The starting design is a 113-residue nanobody modelled against a DUF4286 domain-containing protein from the Bacteroidota/Chlorobiota group. All structures and outcomes here are model-based predictions, and none has been tested experimentally.

Target sequence: MLLYEVNLTVDGETAPRYSSWLREHIREMLGLDGFEAAVWYTTSDDGDTAPAPDEPTGERAWTVQYQVRDRDALQAYFDEHADELQEAGPEHGHHVAADRRVLEQKRLFQG

Starting design: QVQLQESGGGLVQPGGSLRLSCAASGTIFPIEFWGWYRQAPGKERELVASISSSGKAKYAESVEGRFTISRDNVKNTLYLQMNSLKPEDTAMYYCRDRVQGSWGQGTQVTVSS

Structure prediction before any mutation:
Amino acid sequence: MLLYEVNLTVDGETAPRYSSWLREHIREMLGLDGFEAAVWYTTSDDGDTAPAPDEPTGERAWTVQYQVRDRDALQAYFDEHADELQEAGPEHGHHVAADRRVLEQKRLFQG
Amino acid sequence: QVQLQESGGGLVQPGGSLRLSCAASGTIFPIEFWGWYRQAPGKERELVASISSSGKAKYAESVEGRFTISRDNVKNTLYLQMNSLKPEDTAMYYCRDRVQGSWGQGTQVTVSS
Repeated sequence: MLLYEVNLTVDGETAPRYSSWLREHIREMLGLDGFEAAVWYTTSDDGDTAPAPDEPTGERAWTVQYQVRDRDALQAYFDEHADELQEAGPEHGHHVAADRRVLEQKRLFQG
Repeated sequence: QVQLQESGGGLVQPGGSLRLSCAASGTIFPIEFWGWYRQAPGKERELVASISSSGKAKYAESVEGRFTISRDNVKNTLYLQMNSLKPEDTAMYYCRDRVQGSWGQGTQVTVSS
């Protein structure tokens, strides 16, 4: 089992539109063979409340972690889907930055 | 800031061979998922071969049996051995870190008599 982690930095102005797209994008990813679950994280200060009209909105930091069955499933995603699905977003480049990594569990510890 | 640099392209006769290399810098970790892509004039960029960190390789049908993708994790370098080259293989060849989405600048391969 692998973790495919996508770390997003999103302009505050873009965030509402990108958030709506990201929710649907995550559902599409979970339709792919071997993509079994996802968790969307934010920082503790990423409130859902709209900022006051005269206050600037800062950047949002979001992390999506996908649980992927194995490296074959992830390779198939990169071979067949990634370019299409990543380019389908409402904006990219200057307004949204992504940093991605693949993790494999070494050991589980439980309290 | 992963940086990718291809090399090894050139002019070769049909039936000849070339070996492309792609060196990664700006990271201490091996690239997990690599790909070689190519773009012929007037065509879209297409996946030629991919390889995962486990070493599992996949190929486009047009190159299977003629091209071999390989990797060296110590040097953080990707290779593409191209044998039995055909004029249809003429293209700009790019390597890619498929996790980050980073592209190299490309190396030209030209197959003509």

Numbering is sequential along each chain, without an antibody scheme. The binder sits across a helical stretch of the target, from Arg71 to Asp83, and a neighbouring strand, Arg100 to Val102. CDR1 supplies Phe33, which lies between helix and strand, and Glu32, which pairs with target Arg71. CDR2 lines the helix with polar side chains, while framework Leu47 rests against target Asp79. CDR3 reaches both the acidic end of the helix and the strand.

Each variant edits the working design, the best binder up to that point, and is compared with it.

## Variant 1: position 96

Carrying p.Arg96Asn, the binder is predicted to underperform the working design. Arg96 in CDR3 forms a salt bridge with target Asp83, and the variant cannot be placed reliably on the target. Asparagine is shorter and neutral, so it probably cannot replace that charge pair.

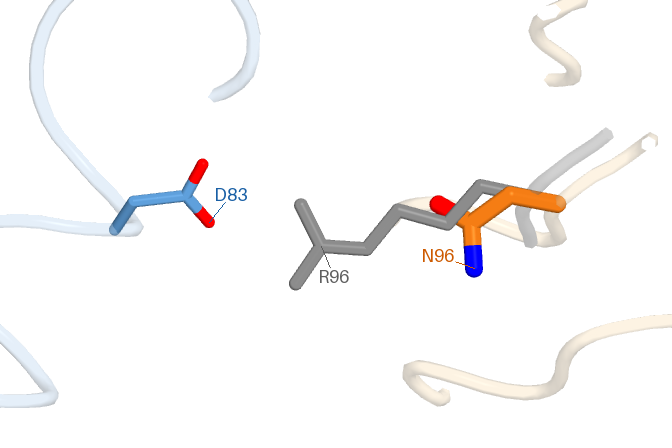
Close-up of p.Arg96Asn by target Asp83, with the old side chain gray, the new one orange and target residues blue. These views use one predicted model apiece and draw its polar contacts as dashes; the description keeps to bonds found in a majority of the models.

## Variant 2: position 33

With p.Phe33Tyr in place, modelled binding falls below that of the working design. Phe33 nestles among target Arg71, Leu74, Gln75, Phe78 and Val102. The variant's placement is uncertain, but a plausible reading is that this largely nonpolar site accommodates an added hydroxyl poorly.

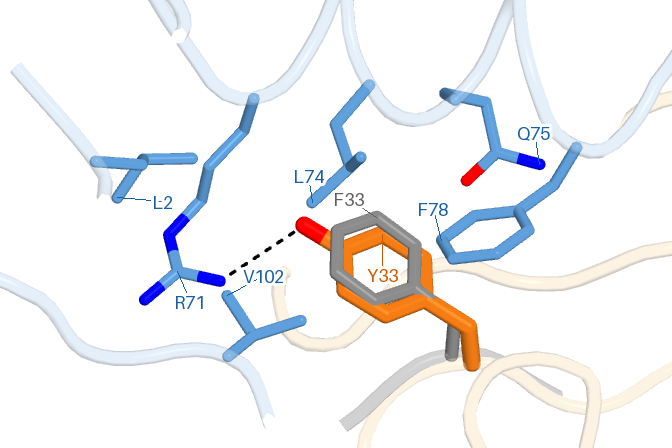
The p.Phe33Tyr edit among target Arg71, Leu74, Gln75, Phe78 and Val102.

## Variant 3: positions 98 and 100

Swap in p.Arg98Lys/p.Gln100Phe and the result is expected to be a much weaker binder. Binder Arg98 forms a salt bridge with target Asp79 and a hydrogen bond to the Phe78 backbone. Binder Gln100 hydrogen-bonds to target Asp99 and the Arg100 backbone. No dependable binding geometry emerges, and the two edits cannot be judged separately.

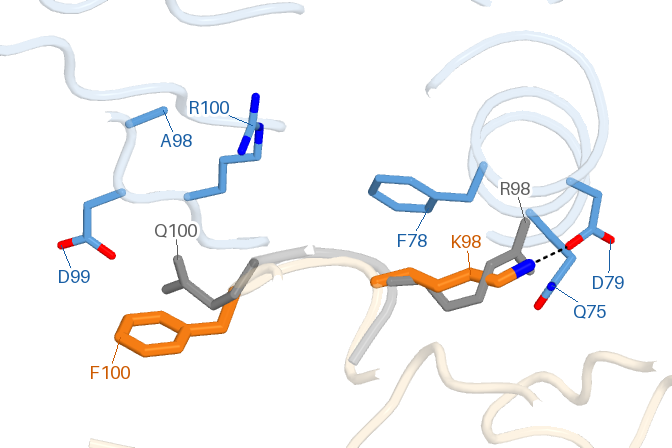
The p.Arg98Lys/p.Gln100Phe edits near target Phe78, Asp79, Asp99 and Arg100.

## Variant 4: position 100

The p.Gln100Arg variant's affinity is estimated to be lower than the working design's. Its position on the target is unresolved. The edit replaces a neutral hydrogen-bonding group with a long, positive side chain near the target's own Arg100 and Arg101, so repulsion or crowding may be responsible.

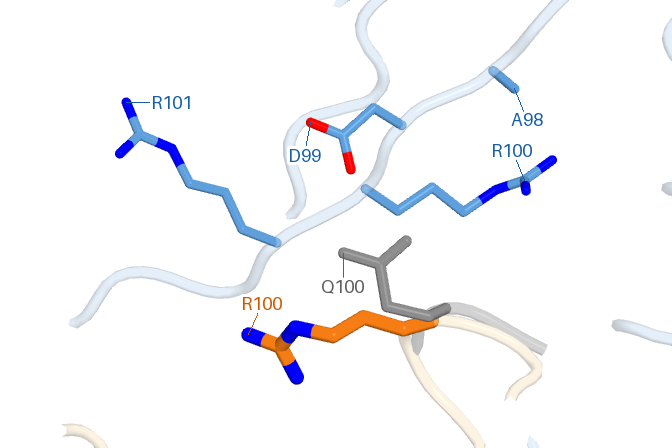
The p.Gln100Arg edit beside target Asp99, Arg100 and Arg101.

## Variant 5: positions 52 and 57

The binder carrying p.Ser52Tyr/p.Ala57Leu is predicted to underperform the working design by a wide margin. Both original CDR2 residues are small and only graze target Gln75, and the variant has no trustworthy placement. Extra bulk so near the helix may obstruct the approach, though either edit could be the cause.

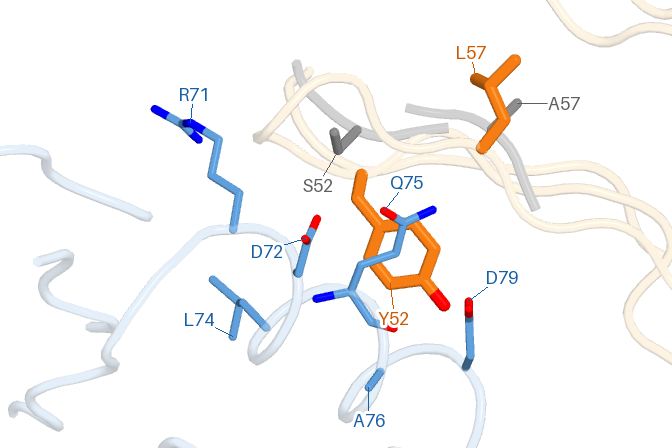
The p.Ser52Tyr/p.Ala57Leu variant laid onto the earlier design's pose, near target Asp72 and Gln75.

## Variant 6: positions 33 and 58

With p.Phe33Val/p.Lys58Ile, the binder appears in the model to bind less well. Valine offers much less surface than the Phe33 ring, and isoleucine cannot keep the salt bridge from Lys58 in CDR2 to target Asp79. Either loss could matter, and the modelled complex is too uncertain to show new contacts.

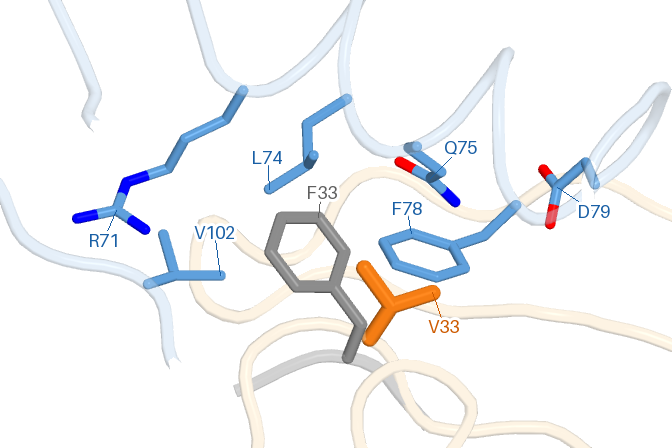
The p.Phe33Val part of the variant, with target Leu74, Gln75, Phe78 and Val102.

## Variant 7: position 99

Swap in p.Val99Glu and predicted binding ends up far weaker. Val99 in CDR3 sits against target Phe78, Arg100, Arg101 and Val102, and the variant finds no convincing fit. The nearby arginines might seem to invite an acid, but this position probably needs a nonpolar group against Phe78 and Val102.

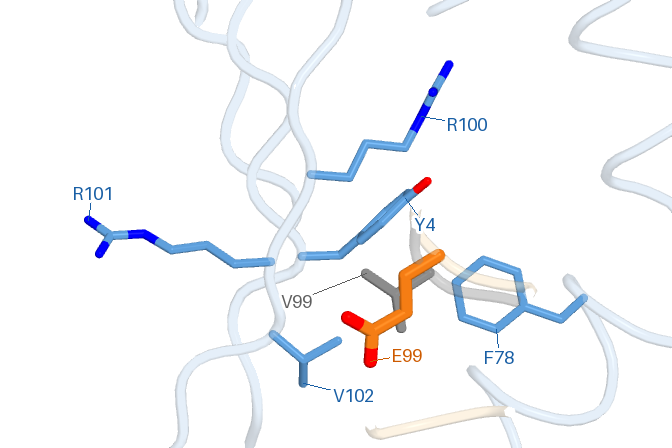
The p.Val99Glu edit among target Phe78, Arg100, Arg101 and Val102.

## Variant 8: position 52

The p.Ser52Asn variant's affinity is estimated to be higher than the working design's. Serine only brushes target Gln75, whereas asparagine lies against it and forms a hydrogen bond. A modestly longer polar side chain seems to close the gap to the helix. This variant becomes the working design.

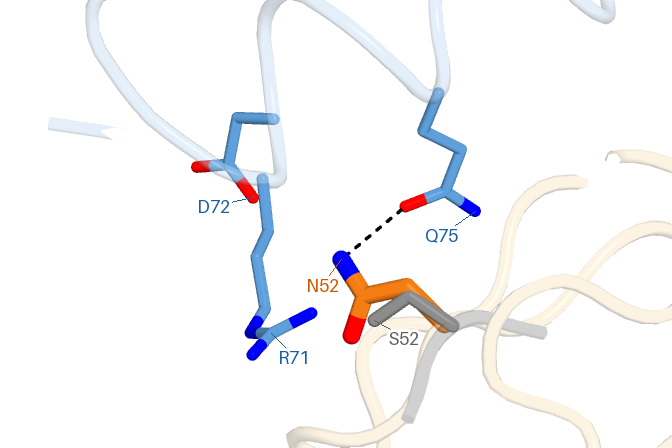
The p.Ser52Asn edit beside target Arg71, Asp72 and Gln75.

## Variant 9: positions 33 and 57

Carrying p.Phe33Met/p.Ala57Val, the binder is predicted to fall short of the working design. Met33 keeps target Gln75 and Phe78 but loses Arg71, Leu74 and Val102, and position 57 has no steady contact before or after. Binder Leu47 and Ser50 also let go of target Asp79, while Glu32 gains contact with Val102. Poorer filling of the Phe33 site is a likely, though not isolated, cause.

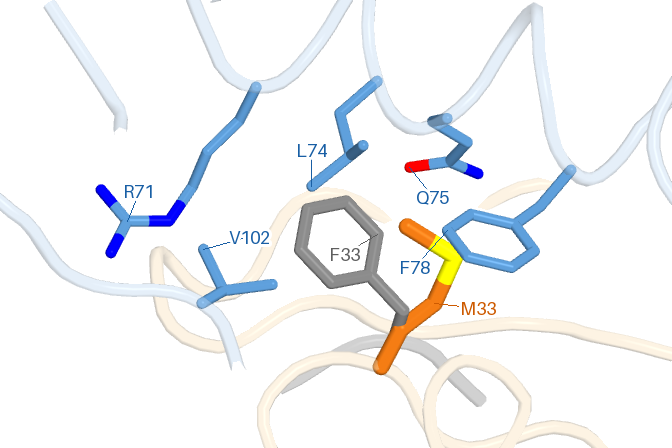
The p.Phe33Met part of the variant, with target Arg71, Leu74, Gln75, Phe78 and Val102.

## Variant 10: positions 56 and 98

With p.Lys56Ser/p.Arg98His in place, the binder is expected to outbind the working design. Ser56 trades lysine's salt bridge with target Asp72 for a hydrogen bond and keeps the backbone bond to Gln75. His98 stays against target Phe78 but gives up the bond to its backbone and the salt bridge with Asp79.

These losses do not explain the gain, although exposed salt bridges often contribute little once the costs of shedding water and fixing long side chains are paid. Both edits are carried forward.

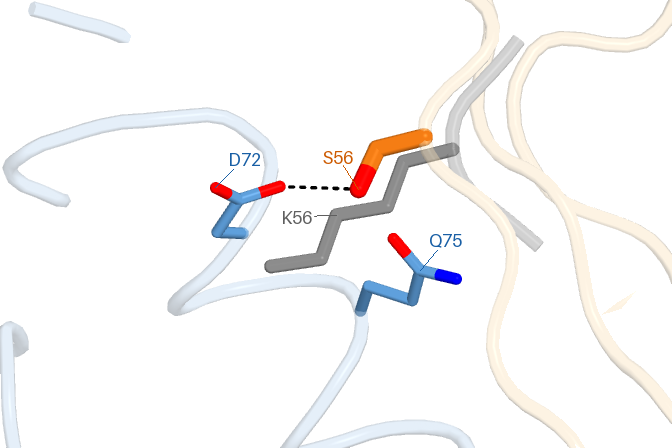
The p.Lys56Ser part of the variant, with target Asp72 and Gln75.

## Variant 11: positions 33 and 96

Swap in p.Phe33Leu/p.Arg96Phe and the binder comes out much weaker in the prediction. The variant has no reliable placement. It removes both the ring beside target Leu74 and Phe78 and the charge paired with Asp83. Each position has already proved sensitive alone, so both may contribute.

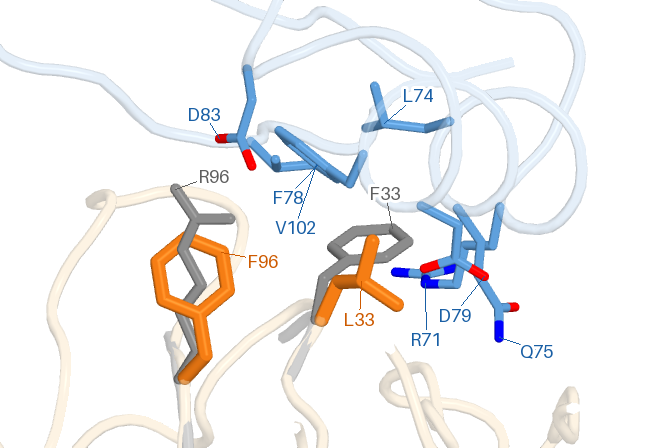
The p.Phe33Leu/p.Arg96Phe variant laid onto the earlier design's pose, near target Leu74, Phe78 and Asp83.

## Variant 12: position 52

The p.Asn52Ser variant's affinity is estimated to be below the working design's. Asn52 now hydrogen-bonds to target Asp72 as well as Gln75, while the restored serine scarcely reaches Gln75. The reversal supports the value of asparagine's reach, even after the edits at 56 and 98.

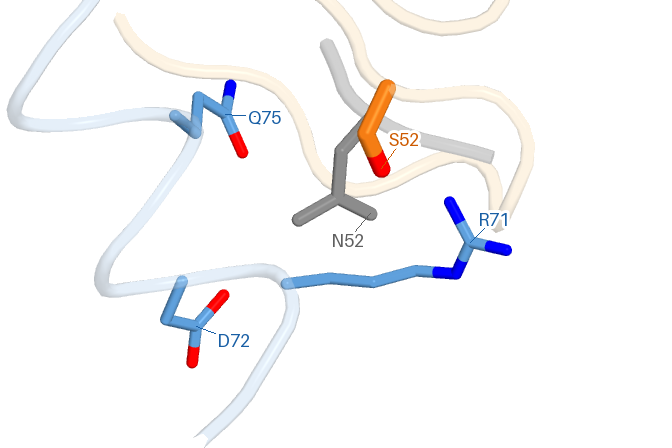
The p.Asn52Ser edit beside target Arg71, Asp72 and Gln75.

## Variant 13: positions 50 and 100

The binder carrying p.Ser50Tyr/p.Gln100Thr is predicted to perform far worse than the working design. Ser50 in CDR2 hydrogen-bonds to target Gln75 and Asp79, and Gln100 to the backbone of target Arg100. The variant's geometry is unresolved. Tyrosine may be too large for serine's place against the helix, but its effect is not separated from threonine's.

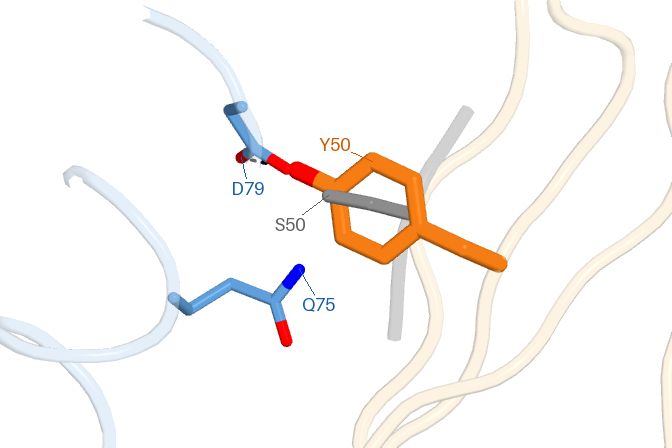
The p.Ser50Tyr part of the variant, with target Gln75 and Asp79.

## Variant 14: position 53

With p.Ser53Thr, the binder appears to roughly match the working design in modelled binding. Threonine keeps the hydrogen bond to target Arg71, and a backbone bond to target Gln75 shifts from binder Ser56 to Asn52. The added methyl seems tolerated without benefit, so Ser53 stays.

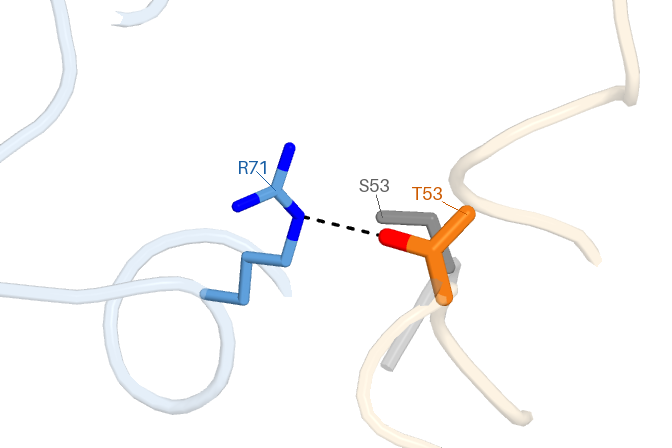
The p.Ser53Thr edit beside target Arg71.

## Variant 15: positions 52 and 98

Swap in p.Asn52Ser/p.His98Arg and expected binding ends up far weaker. Position 52 again loses its bonds to target Asp72 and Gln75. Arg98 recovers the salt bridge with target Asp79 and the bond to the Phe78 backbone, and binder Gln100 regains contacts with the strand. Yet the drop exceeds that of p.Asn52Ser alone, which suggests that histidine suits position 98 better despite its sparser contacts.

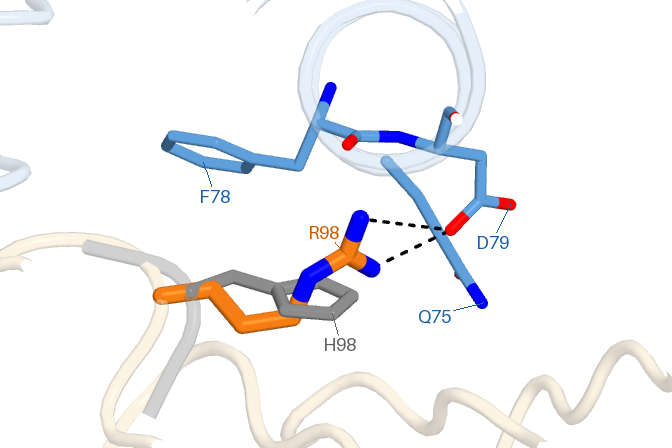
The p.His98Arg part of the variant, with target Gln75, Phe78 and Asp79.

## Variant 16: positions 50 and 54

The p.Ser50Glu/p.Ser54Asp variant's affinity is estimated to be much lower than the working design's. Glu50 gives up serine's hydrogen bonds and brings a negative charge close to target Asp79. Asp54, like the serine before it, only skims target Arg71. Binder Phe33, Leu47 and Asn52 lose some packing, while Glu32 and Gln100 gain contacts. Repulsion at position 50 is the most plausible cause, though it is not tested alone.

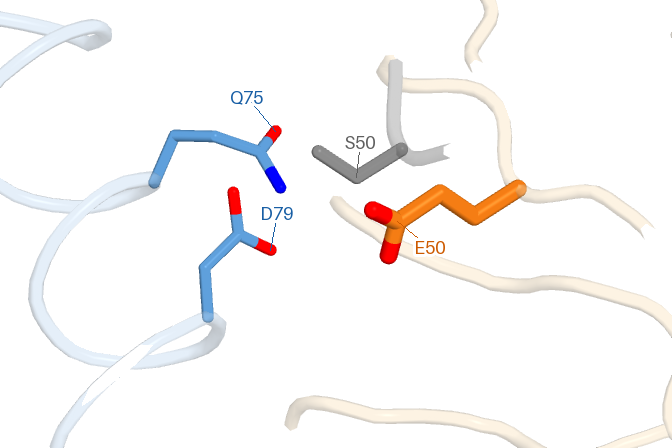
The p.Ser50Glu part of the variant, with target Gln75 and Asp79.

## Variant 17: positions 51 and 100

Carrying p.Ile51Ser/p.Gln100Ser, the binder is predicted to outperform the working design. Ile51 hardly meets target Gln75, whereas Ser51 forms a backbone hydrogen bond with it, as Ser56 loses its own. Binder Ser54 settles against target Arg71. Ser100 has no steady contact, so glutamine's bond to the target Arg100 backbone appears dispensable. CDR2 may be seated better, but neither edit can take sole credit. Both are carried forward.

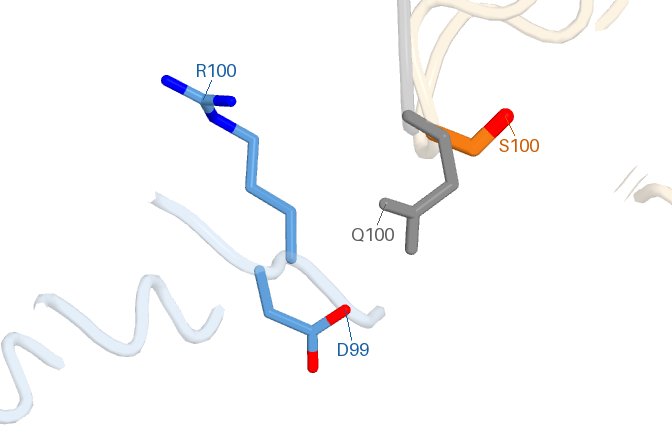
The p.Gln100Ser part of the variant, with target Asp99 and Arg100.

## Variant 18: positions 54 and 99

With p.Ser54Gln/p.Val99Ser in place, modelled binding falls far below that of the working design. Gln54 lies against target Arg71 as serine does. Ser99, however, makes only glancing contact with target Phe78, Arg100 and Val102, and loses Arg101. This points to lost nonpolar packing at 99, although a contribution from Gln54 cannot be excluded.

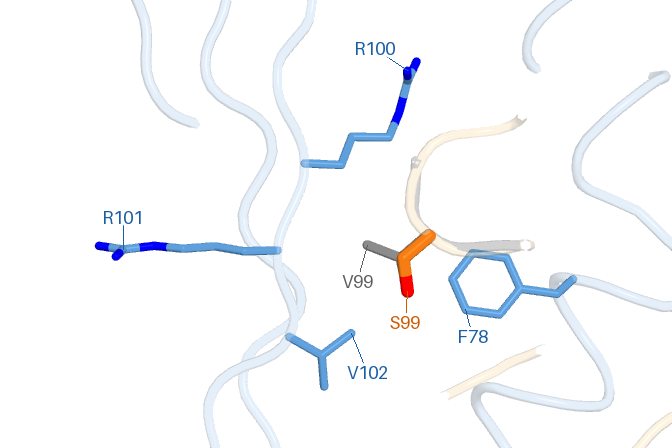
The p.Val99Ser part of the variant, with target Phe78, Arg100, Arg101 and Val102.

## Variant 19: positions 32 and 99

Swap in p.Glu32Tyr/p.Val99Leu and the result is predicted to be a much weaker binder. Tyrosine cannot form Glu32's salt bridge with target Arg71. Leucine stays nonpolar but is longer and branches differently from valine, so it may fit poorly against target Phe78 and Val102. With no dependable placement, the cause remains open.

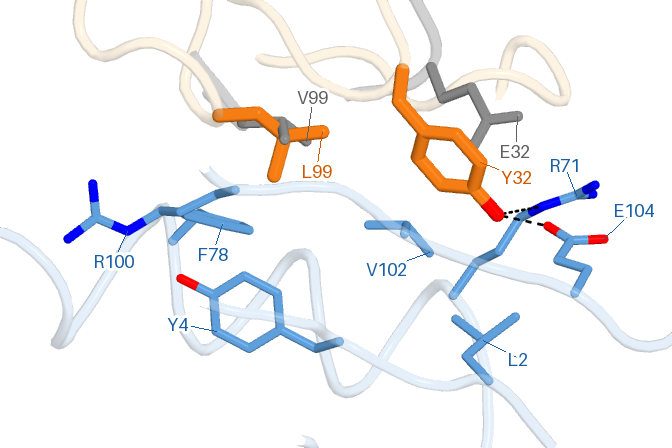
The p.Glu32Tyr/p.Val99Leu edits near target Arg71, Phe78, Arg100 and Val102.

## The resulting design

The best design overall is variant 17, which differs from the start by p.Ile51Ser/p.Ser52Asn/p.Lys56Ser/p.Arg98His/p.Gln100Ser. It is predicted to bind far better than the starting design, and its interface is modelled with confidence.

Final design: QVQLQESGGGLVQPGGSLRLSCAASGTIFPIEFWGWYRQAPGKERELVASSNSSGSAKYAESVEGRFTISRDNVKNTLYLQMNSLKPEDTAMYYCRDHVSGSWGQGTQVTVSS

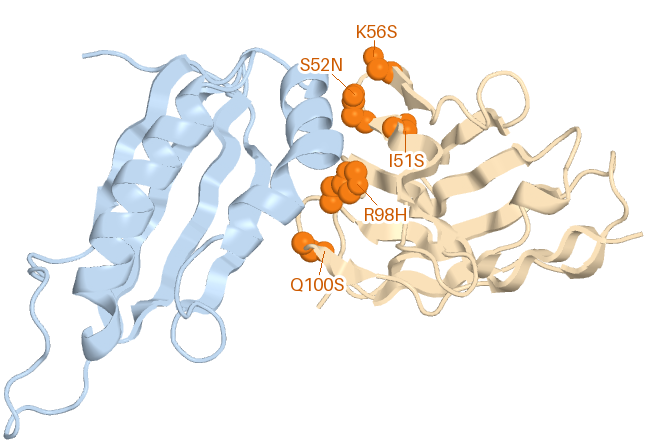
The whole final complex, with the target pale blue, the binder pale orange and side chains that differ from the start as orange spheres.

## What this target wants

The predictions favor a closely fitted nonpolar centre, with binder Phe33 and Val99 covering target Leu74, Phe78 and Val102 between them. Every variant that changes either residue fares worse, although only p.Phe33Tyr and p.Val99Glu are tested alone.

Along the helix, they favor small, neutral, polar side chains in CDR2. Ser50 bonds to target Asp79, Ser53 to Arg71 and Ser56 to Asp72, and threonine serves about as well at 53. Asn52, which engages target Asp72 and Gln75, is the best-supported single gain.

Charge is favored selectively. Binder Arg96 opposite target Asp83 is worth keeping. The final design also pairs Glu32 with target Arg71 and Lys58 with Glu80, its partner in place of Asp79, but neither binder residue is edited alone. Histidine against target Phe78 appears preferable to arginine at 98, and position 100 can do without a steady contact.

The predictions argue against polar or charged groups in the nonpolar centre and against arginine at binder position 100. On the evidence of paired edits, they also disfavor bulky rings at 50 and 52 and an acid facing target Asp79.